# A minibinder against a GUN4-like protein from Chlorophyta

The starting design was a helical minibinder that rested mainly on its second and third helices against a GUN4-like domain-containing protein from Chlorophyta.

Target sequence: MESEAGMDYSTLKGLLAGGEFQAADDETRDLLIRLAGPEAVKRKWVYFTEVKFIPAADLQTMDALWRAASGGKFGYSVQKELWVQNRRYWEKFFKAIDWVQGEHNIYRKWPAGFTYSLKAAKGHLPLTNALRGTQLFKAIMEHPAFEKSKADARPDWLK

Starting design: GMEALRAELRSIVREAIEIDRRQSGGENAEELEEYLKEIDASGDDPEKLKNVNFQVAALIAADPAFRPNAPRLSARLEALKRAIEAQ

In silico complex, binder last:
């Protein structure tokens, strides 16, 4: 497991391997806070402007662990793909990943309103956005770590 | 028209900025300022404005700073969503 920041991902890996998805989501949130730096640790949450300083290798490691444990169902790269597929329209995207409910697309109440199992919708986990607005999630989705998606591949006219 | 809808959303966001300042010391100020920029960038595109409206509603629902005001602000945002959809 690669880490530029010197993080230990063995706890996250173990929780995911055991199917403990709620605890794995909590560990992912804690890892993001620690990766964002000492001010985020003191405050206990990440400002969206801090995301760009998180190393790509660390985000990619967390994403790979989520994808491996879920058969490709969960992870930041899966969420990025769905966000782009929904034209980056937040309401459609949140419906697709089941973060809203009812006819009025009301945000699910954290933590109990979310699903912490493989029965959840594709892209449902991890829940980094559930505690803060869309700008943190946008910053993660736009991080260079996830530019390797086929949606970001060189267009044919550039070959 | 679209200017009145943008003005209503700006009004909601500006009120949220003041509530946030009083309730949390402005923890959400940077995010709310981004929404103001997105409102201005929406121009005459109702889908872009609706996309900002949804983001504001999500923040109001999620962040404790807005809890006492969330029912009132959410009702305004829902009414505004319907008005945008009528464009």
């Amino acid at each position: 497991m690669e880490s530029e920041a010197g993080m230990d991902y063995s706890t996250l890996k173990g929780l995911l391997a055991g199917g403990e998805f709620q605890a794995a989501d909590d560990e992912t949130r804690d890892l993001l806070i620690r990766l964002a730096g000492p001010e985020a640790v003191k405050r206990k949450w990440v400002y969206f402007t801090e995301v760009k300083f998180i190393p790509a290798a660390d985000l990619q490691t967390m994403d790979a662990l989520w994808r491996a444990a879920s058969g490709g169902k969960f992870g930041y790269s899966v969420q990025k793909e769905l966000w782009v597929q929904n034209r980056r329209y937040w309401e459609k995207f949140f419906k697709a990943i089941d973060w809203v409910q009812g006819e009025h697309n009301i945000y699910r109440k954290w933590p109990a309103g979310f699903t912490y199992s493989l029965k959840a919708a594709k892209g449902h986990l991890p829940l980094t956005n559930a505690l803060r607005g869309t700008q943190l999630f946008k910053a993660i989705m736009e991080h260079p770590a996830f530019e390797k998606s086929k949606a970001d591949a060189r267009p044919d006219w550039l070959k | 028209g679209m200017e009145a809808l943008r003005a209503e959303l700006r009004s909601i966001v500006r009120e949220a900025i003041e509530i946030d300042r009083r309730q949390s010391g402005g923890e959400n100020a940077e995010e709310l300022e981004e929404y103001l920029k997105e409102i201005d960038a929406s121009g005459d595109d109702p889908e872009k404005l609706k996309n900002v409206n949804f983001q504001v509603a999500a923040l109001i629902a999620a962040d404790p700073a807005f809890r006492p005001n969330a029912p009132r602000l959410s009702a305004r945002l829902e009414a505004l969503k319907r008005a945008i959809e009528a464009q």

The binder's helix 2 lay along the target's Trp45, Phe48 and Gly133 to Gln135, while helix 3 met the target's Tyr89, Trp90, Phe94 and Tyr107. Salt bridges joined the binder's Asp63 to the target's Arg132, and the binder's Lys81 to the target's Glu91.

All structures and changes in binding described here came from prediction, with nothing measured. Each trial made a substitution in the best design so far, called the parent.

Trial 1. A62Y enlarged a helix 3 alanine that rested against the target's Tyr107. Predicted binding was weaker, and the parent was kept. The tyrosine lay against the target's Leu131 instead, and the binder's Glu31 lost its hydrogen bonds to the target backbone. The bulky ring may have shifted how the binder sat.

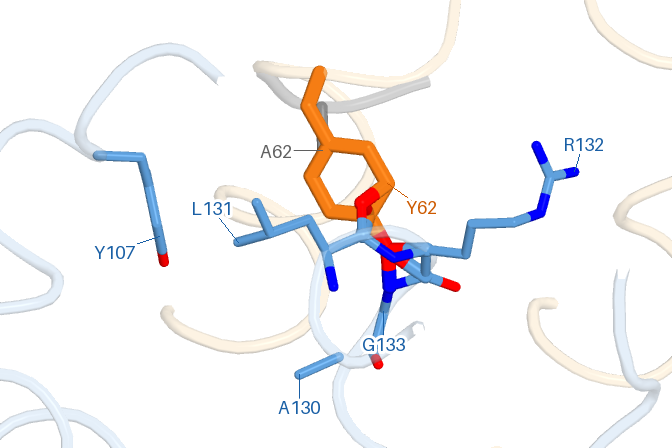
A62Y near the target's Tyr107 and Leu131, with the old side chain gray, the new one orange and target residues blue. In every panel, a dashed line is a polar contact in that particular model; the text follows the consensus of the predictions, so the two can differ.

Trial 2. E31Y replaced a helix 2 glutamate that touched the target's Gly133 and Gln135 and hydrogen-bonded to the backbone of Thr134 and Gln135. Predicted binding became far weaker, so the substitution was dropped. The tyrosine reached the target's Trp45, Tyr47, Phe48 and Arg132 and made hydrogen bonds of its own. However, the glutamate's backbone bonds were gone, and the binder's Glu38 and Gln55 no longer bonded to the target's Gln135. The wider contact apparently could not replace this polar network.

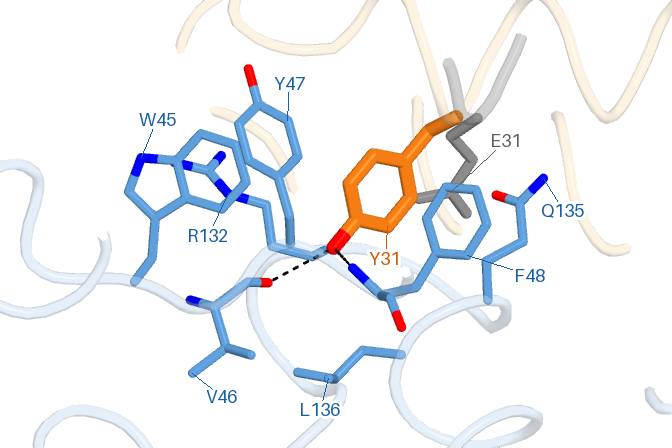
E31Y among the target's Trp45, Tyr47, Phe48, Arg132 and Gln135.

Trial 3. E30L changed a helix 2 glutamate that lay against the target's Phe48. Predicted binding was stronger, and this design became the parent. Leucine contacted both Tyr47 and Phe48 of the target, although the binder's Gln55 lost its hydrogen bond to the target's Trp90. The benefit probably came from removing a charge beside aromatic rings, where a carboxylate gives up water for little return.

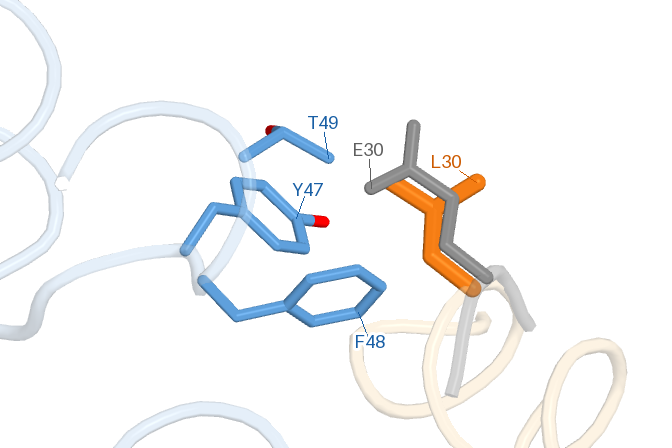
E30L beside the target's Tyr47 and Phe48.

Trial 4. A58W put tryptophan in place of a helix 3 alanine that only grazed the target's Phe94. The result was stronger predicted binding, and Trp58 joined Leu30 in the parent. The indole settled among the target's Phe94, Tyr107, Ala130, Gly133 and Thr134, and the residue's backbone hydrogen-bonded to Tyr107. The binder's Phe54 and Ala61 also gained contact with that tyrosine, while Ala62 lost it. The large ring likely filled a mostly nonpolar space that alanine had left open.

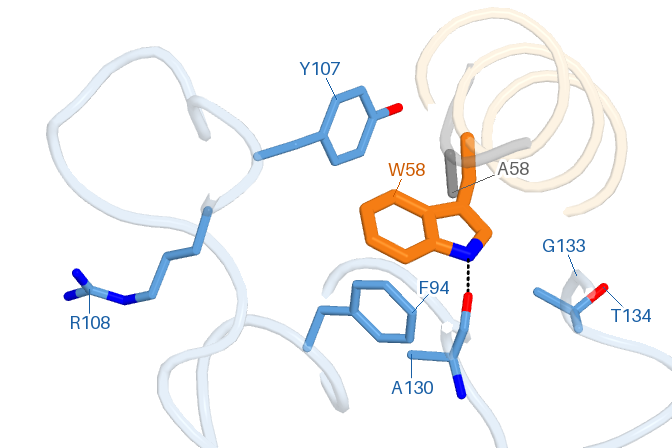
A58W among the target's Phe94, Tyr107, Ala130, Gly133 and Thr134.

Trial 5. F54D exchanged a helix 3 phenylalanine, nestled against the target's Trp90, Glu91, Phe94 and Tyr107, for aspartate. Predicted binding weakened, and phenylalanine stayed. Aspartate lost the ring's packing and brought a negative charge close to the target's Glu91. Both effects plausibly hurt, despite a new salt bridge from the binder's Lys50 to that glutamate.

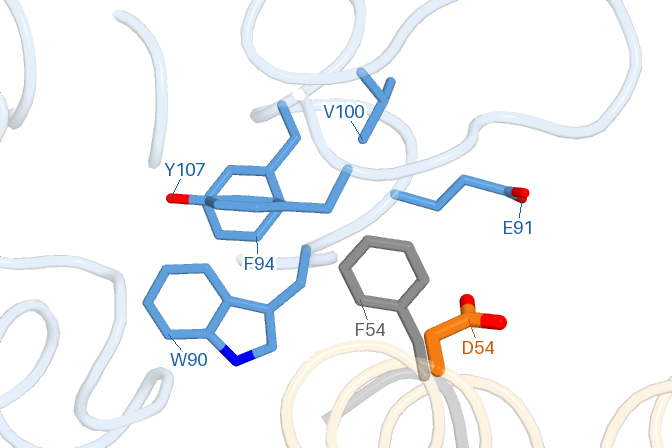
F54D near the target's Trp90, Glu91, Phe94 and Tyr107.

Trial 6. E31P placed proline where glutamate bonded to the backbone of the target's Thr134 and Gln135. The variant was predicted to bind more weakly and was set aside. Proline touched the target's Tyr47 and Phe48 but had no polar side chain to offer, and the binder's Glu38 and Gln55 again lost their bonds to the target's Gln135. Loss of this network was the likely cause, perhaps compounded by strain in the helix.

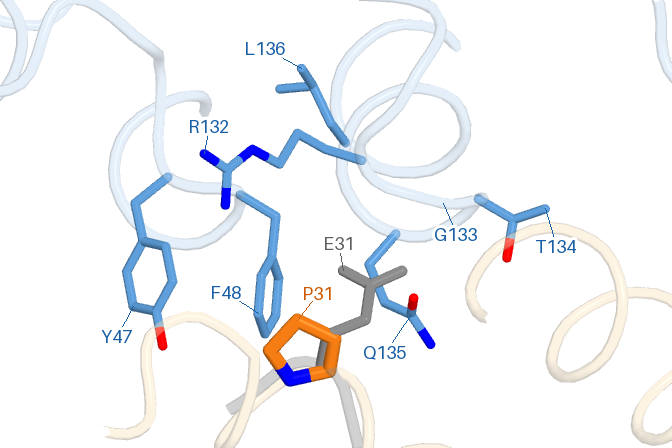
E31P with the target's Tyr47, Phe48, Thr134 and Gln135.

Trial 7. E38Q neutralized a helix 2 glutamate that hydrogen-bonded to the target's Gln135. Predicted binding was essentially unchanged, and the parent stood. The new glutamine only brushed that residue, suggesting that the original bond contributed little by itself.

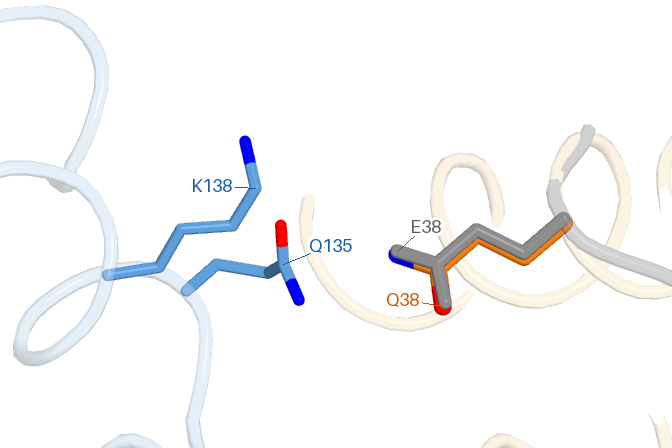
E38Q near the target's Gln135 and Lys138.

Trial 8. E31Y was tried in the parent that now carried Leu30 and Trp58, where Glu31 still bonded to the backbone of the target's Thr134 and Gln135. Predicted binding was weaker, and glutamate was retained. Tyrosine made the same contacts as in trial 2, with the same losses at the binder's Glu38 and Gln55. Added packing elsewhere did not seem to remove the need for the glutamate's bonds.

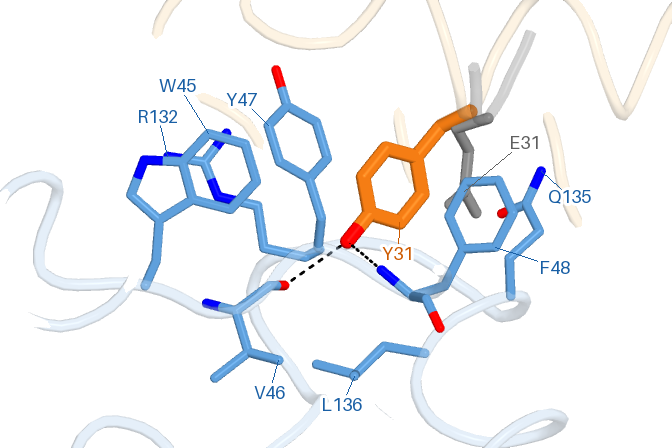
E31Y with the target's Trp45, Tyr47, Phe48, Arg132 and Gln135.

Trial 9. Y35M replaced a helix 2 tyrosine that hydrogen-bonded to the target's Thr134 and leaned on Gln135. With methionine, predicted binding fell below that of the parent, which was kept. The new side chain scarcely reached the target's Thr134. Hydroxyl and ring had been removed together, so either or both could have mattered.

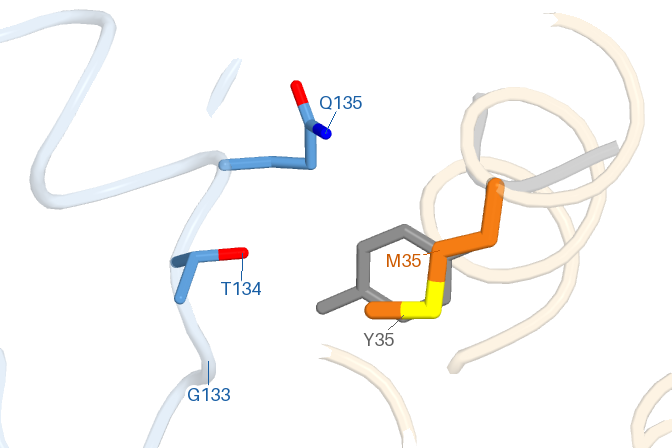
Y35M beside the target's Thr134 and Gln135.

Trial 10. F54H substituted histidine for the phenylalanine lying against the target's Trp90, Glu91, Phe94 and Tyr107. Weaker predicted binding left the parent in place. Histidine kept all these neighbors and added hydrogen bonds to the target's Tyr107 and the backbone of Glu91, while the binder's Tyr35 lost its bond to the target's Thr134. Taken with the aspartate result, this suggested a site where a nonpolar ring was worth more than new polar contacts.

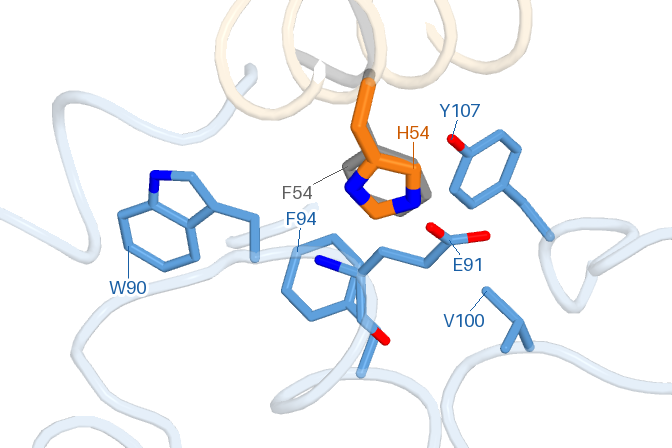
F54H among the target's Trp90, Glu91, Phe94 and Tyr107.

Trial 11. E47D shortened a helix 3 glutamate that rested on the target's Tyr89. Predicted binding stayed about level, and the substitution was not adopted. Aspartate kept both the charge and the contact, so the extra length appeared unimportant.

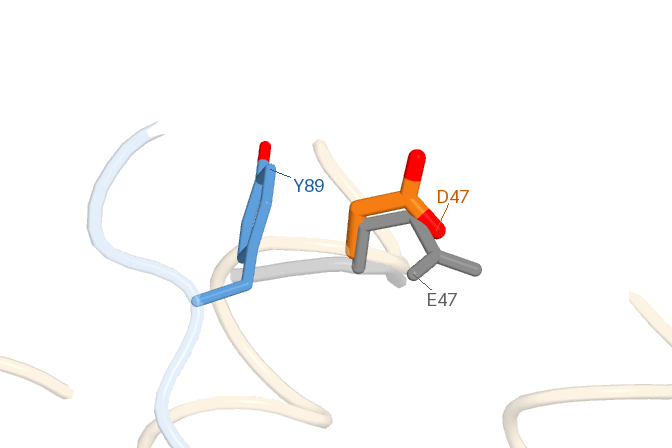
E47D beside the target's Tyr89.

Trial 12. D63I replaced a loop aspartate that formed a salt bridge with the target's Arg132. There was no appreciable change in predicted binding, and the parent remained. Isoleucine lay against the arginine, and the binder's Phe54 and Ala57 made new contacts with the target's Tyr107. Either these offset the lost bridge or the bridge had been worth little.

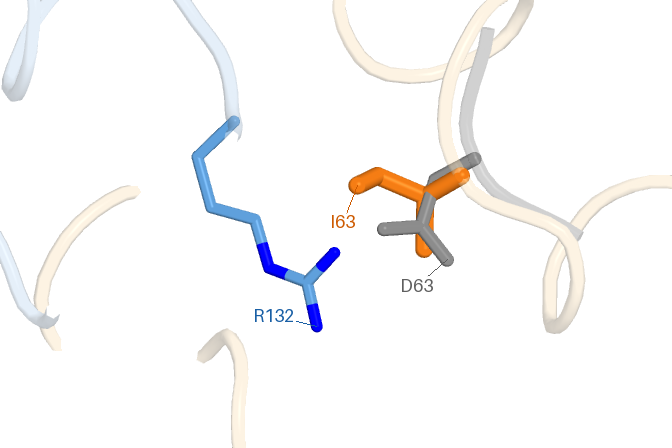
D63I beside the target's Arg132.

Trial 13. E27L altered a helix 2 glutamate that touched the target's Trp45 and, in this parent, formed a salt bridge with the target's Arg132. The variant matched the parent in predicted binding and was not taken forward. Leucine preserved only the tryptophan contact, which suggested that the charge pairing was dispensable.

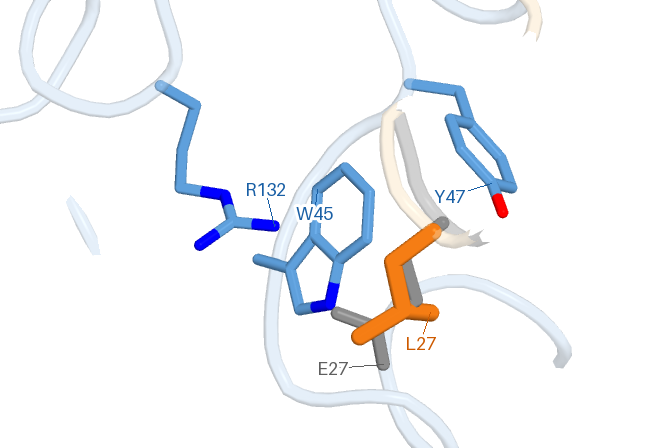
E27L near the target's Trp45 and Arg132.

Trial 14. L30A trimmed the leucine that lay against the target's Tyr47 and Phe48. Predicted binding held roughly steady, and leucine remained in the parent. Alanine still touched both rings, supporting the inference that the gain in trial 3 owed more to removing glutamate than to leucine's size.

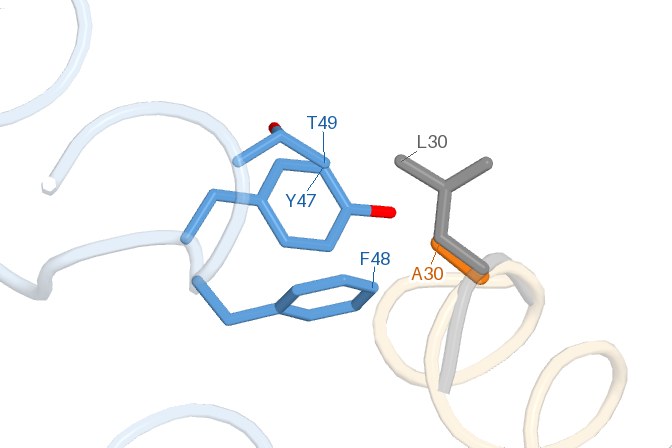
L30A beside the target's Tyr47 and Phe48.

Trial 15. E27K reversed the charge of the glutamate that touched the target's Trp45 and paired with Arg132. Predicted binding was much the same, leaving the parent unchanged. Lysine kept the tryptophan contact but placed a positive charge near the arginine. Water may have screened the charges here, consistent with the tolerance of leucine.

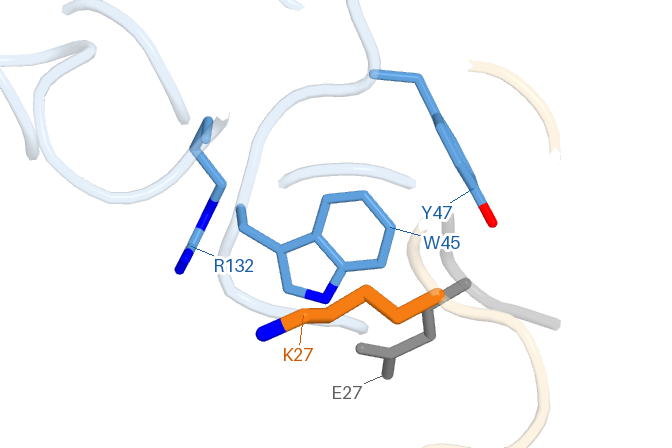
E27K near the target's Trp45 and Arg132.

Trial 16. A61N introduced an amide at a helix 3 alanine touching the target's Tyr107. It made little difference to predicted binding and was not kept. Asparagine maintained the contact. The binder's Phe54 and Trp58 now reached the target's Val100, and Trp58 traded its hydrogen bond to the target's Tyr107 for one to the backbone of Arg132. These small rearrangements may have balanced out.

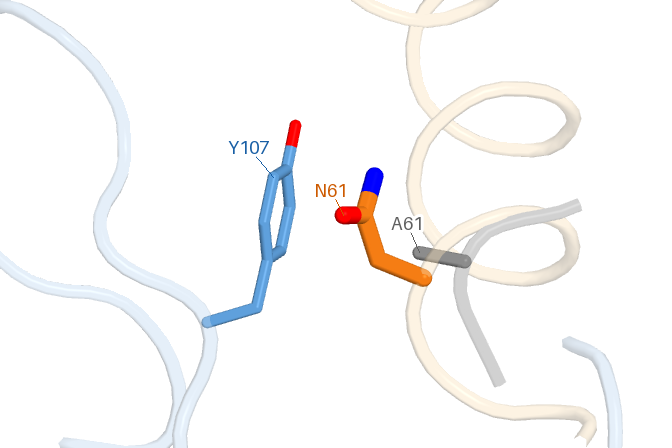
A61N beside the target's Tyr107.

Trial 17. E31L set leucine in place of the glutamate bonded to the backbone of the target's Thr134 and Gln135. Predicted binding was weaker, and the substitution was discarded. Leucine touched the target's Phe48 and Gln135 but could not make those bonds, and the binder's Gln55 lost its bond to the target's Gln135. As with tyrosine and proline, packing seemed a poor exchange for the carboxylate.

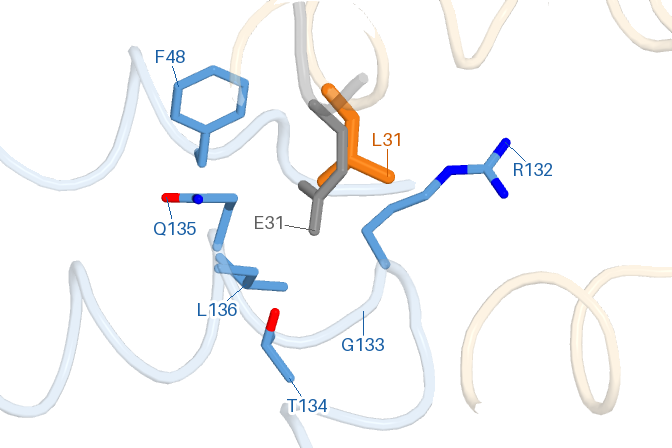
E31L with the target's Phe48, Thr134 and Gln135.

The best design overall came from trial 4 and carried E30L and A58W. Its predicted binding was far stronger than that of the starting design, and its interface was modelled with confidence.

Final design: GMEALRAELRSIVREAIEIDRRQSGGENALELEEYLKEIDASGDDPEKLKNVNFQVAWLIAADPAFRPNAPRLSARLEALKRAIEAQ

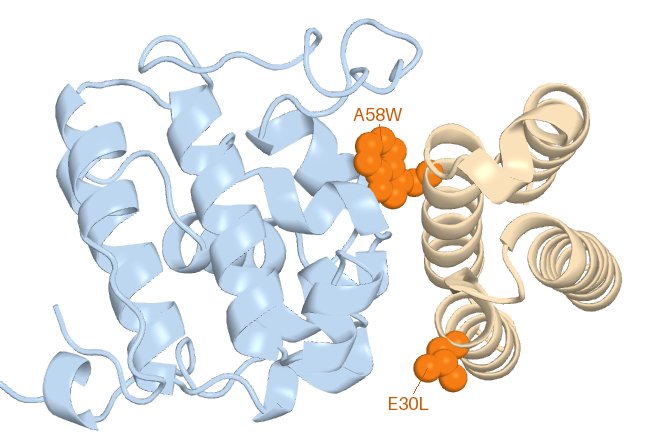
The whole final complex, with the target pale blue, the binder pale orange and the side chains that differ from the start as orange spheres.

Against this target, the predictions favored nonpolar packing alongside a precise polar anchor. On the binder's helix 3, they favored tryptophan at position 58, filling the space by the target's Phe94 and Tyr107, and phenylalanine at 54, against the target's Trp90 and Phe94. On helix 2, they favored glutamate at 31, bonded to the backbone of the target's Thr134 and Gln135, and tyrosine at 35, engaging the same residues. Binder position 30, facing the target's Tyr47 and Phe48, suited a nonpolar side chain, with alanine serving about as well as leucine.

Binder positions 27, 38, 47, 61 and 63 tolerated the substitutions tried, and neither salt bridge to the target's Arg132 appeared essential on its own. The predictions argued against a carboxylate at binder position 30, a polar or acidic side chain at 54, methionine at 35 and a bulky ring at 62. Most consistently, they disfavored giving up the hydrogen bonds of the binder's Glu31, even for a side chain that touched more of the target.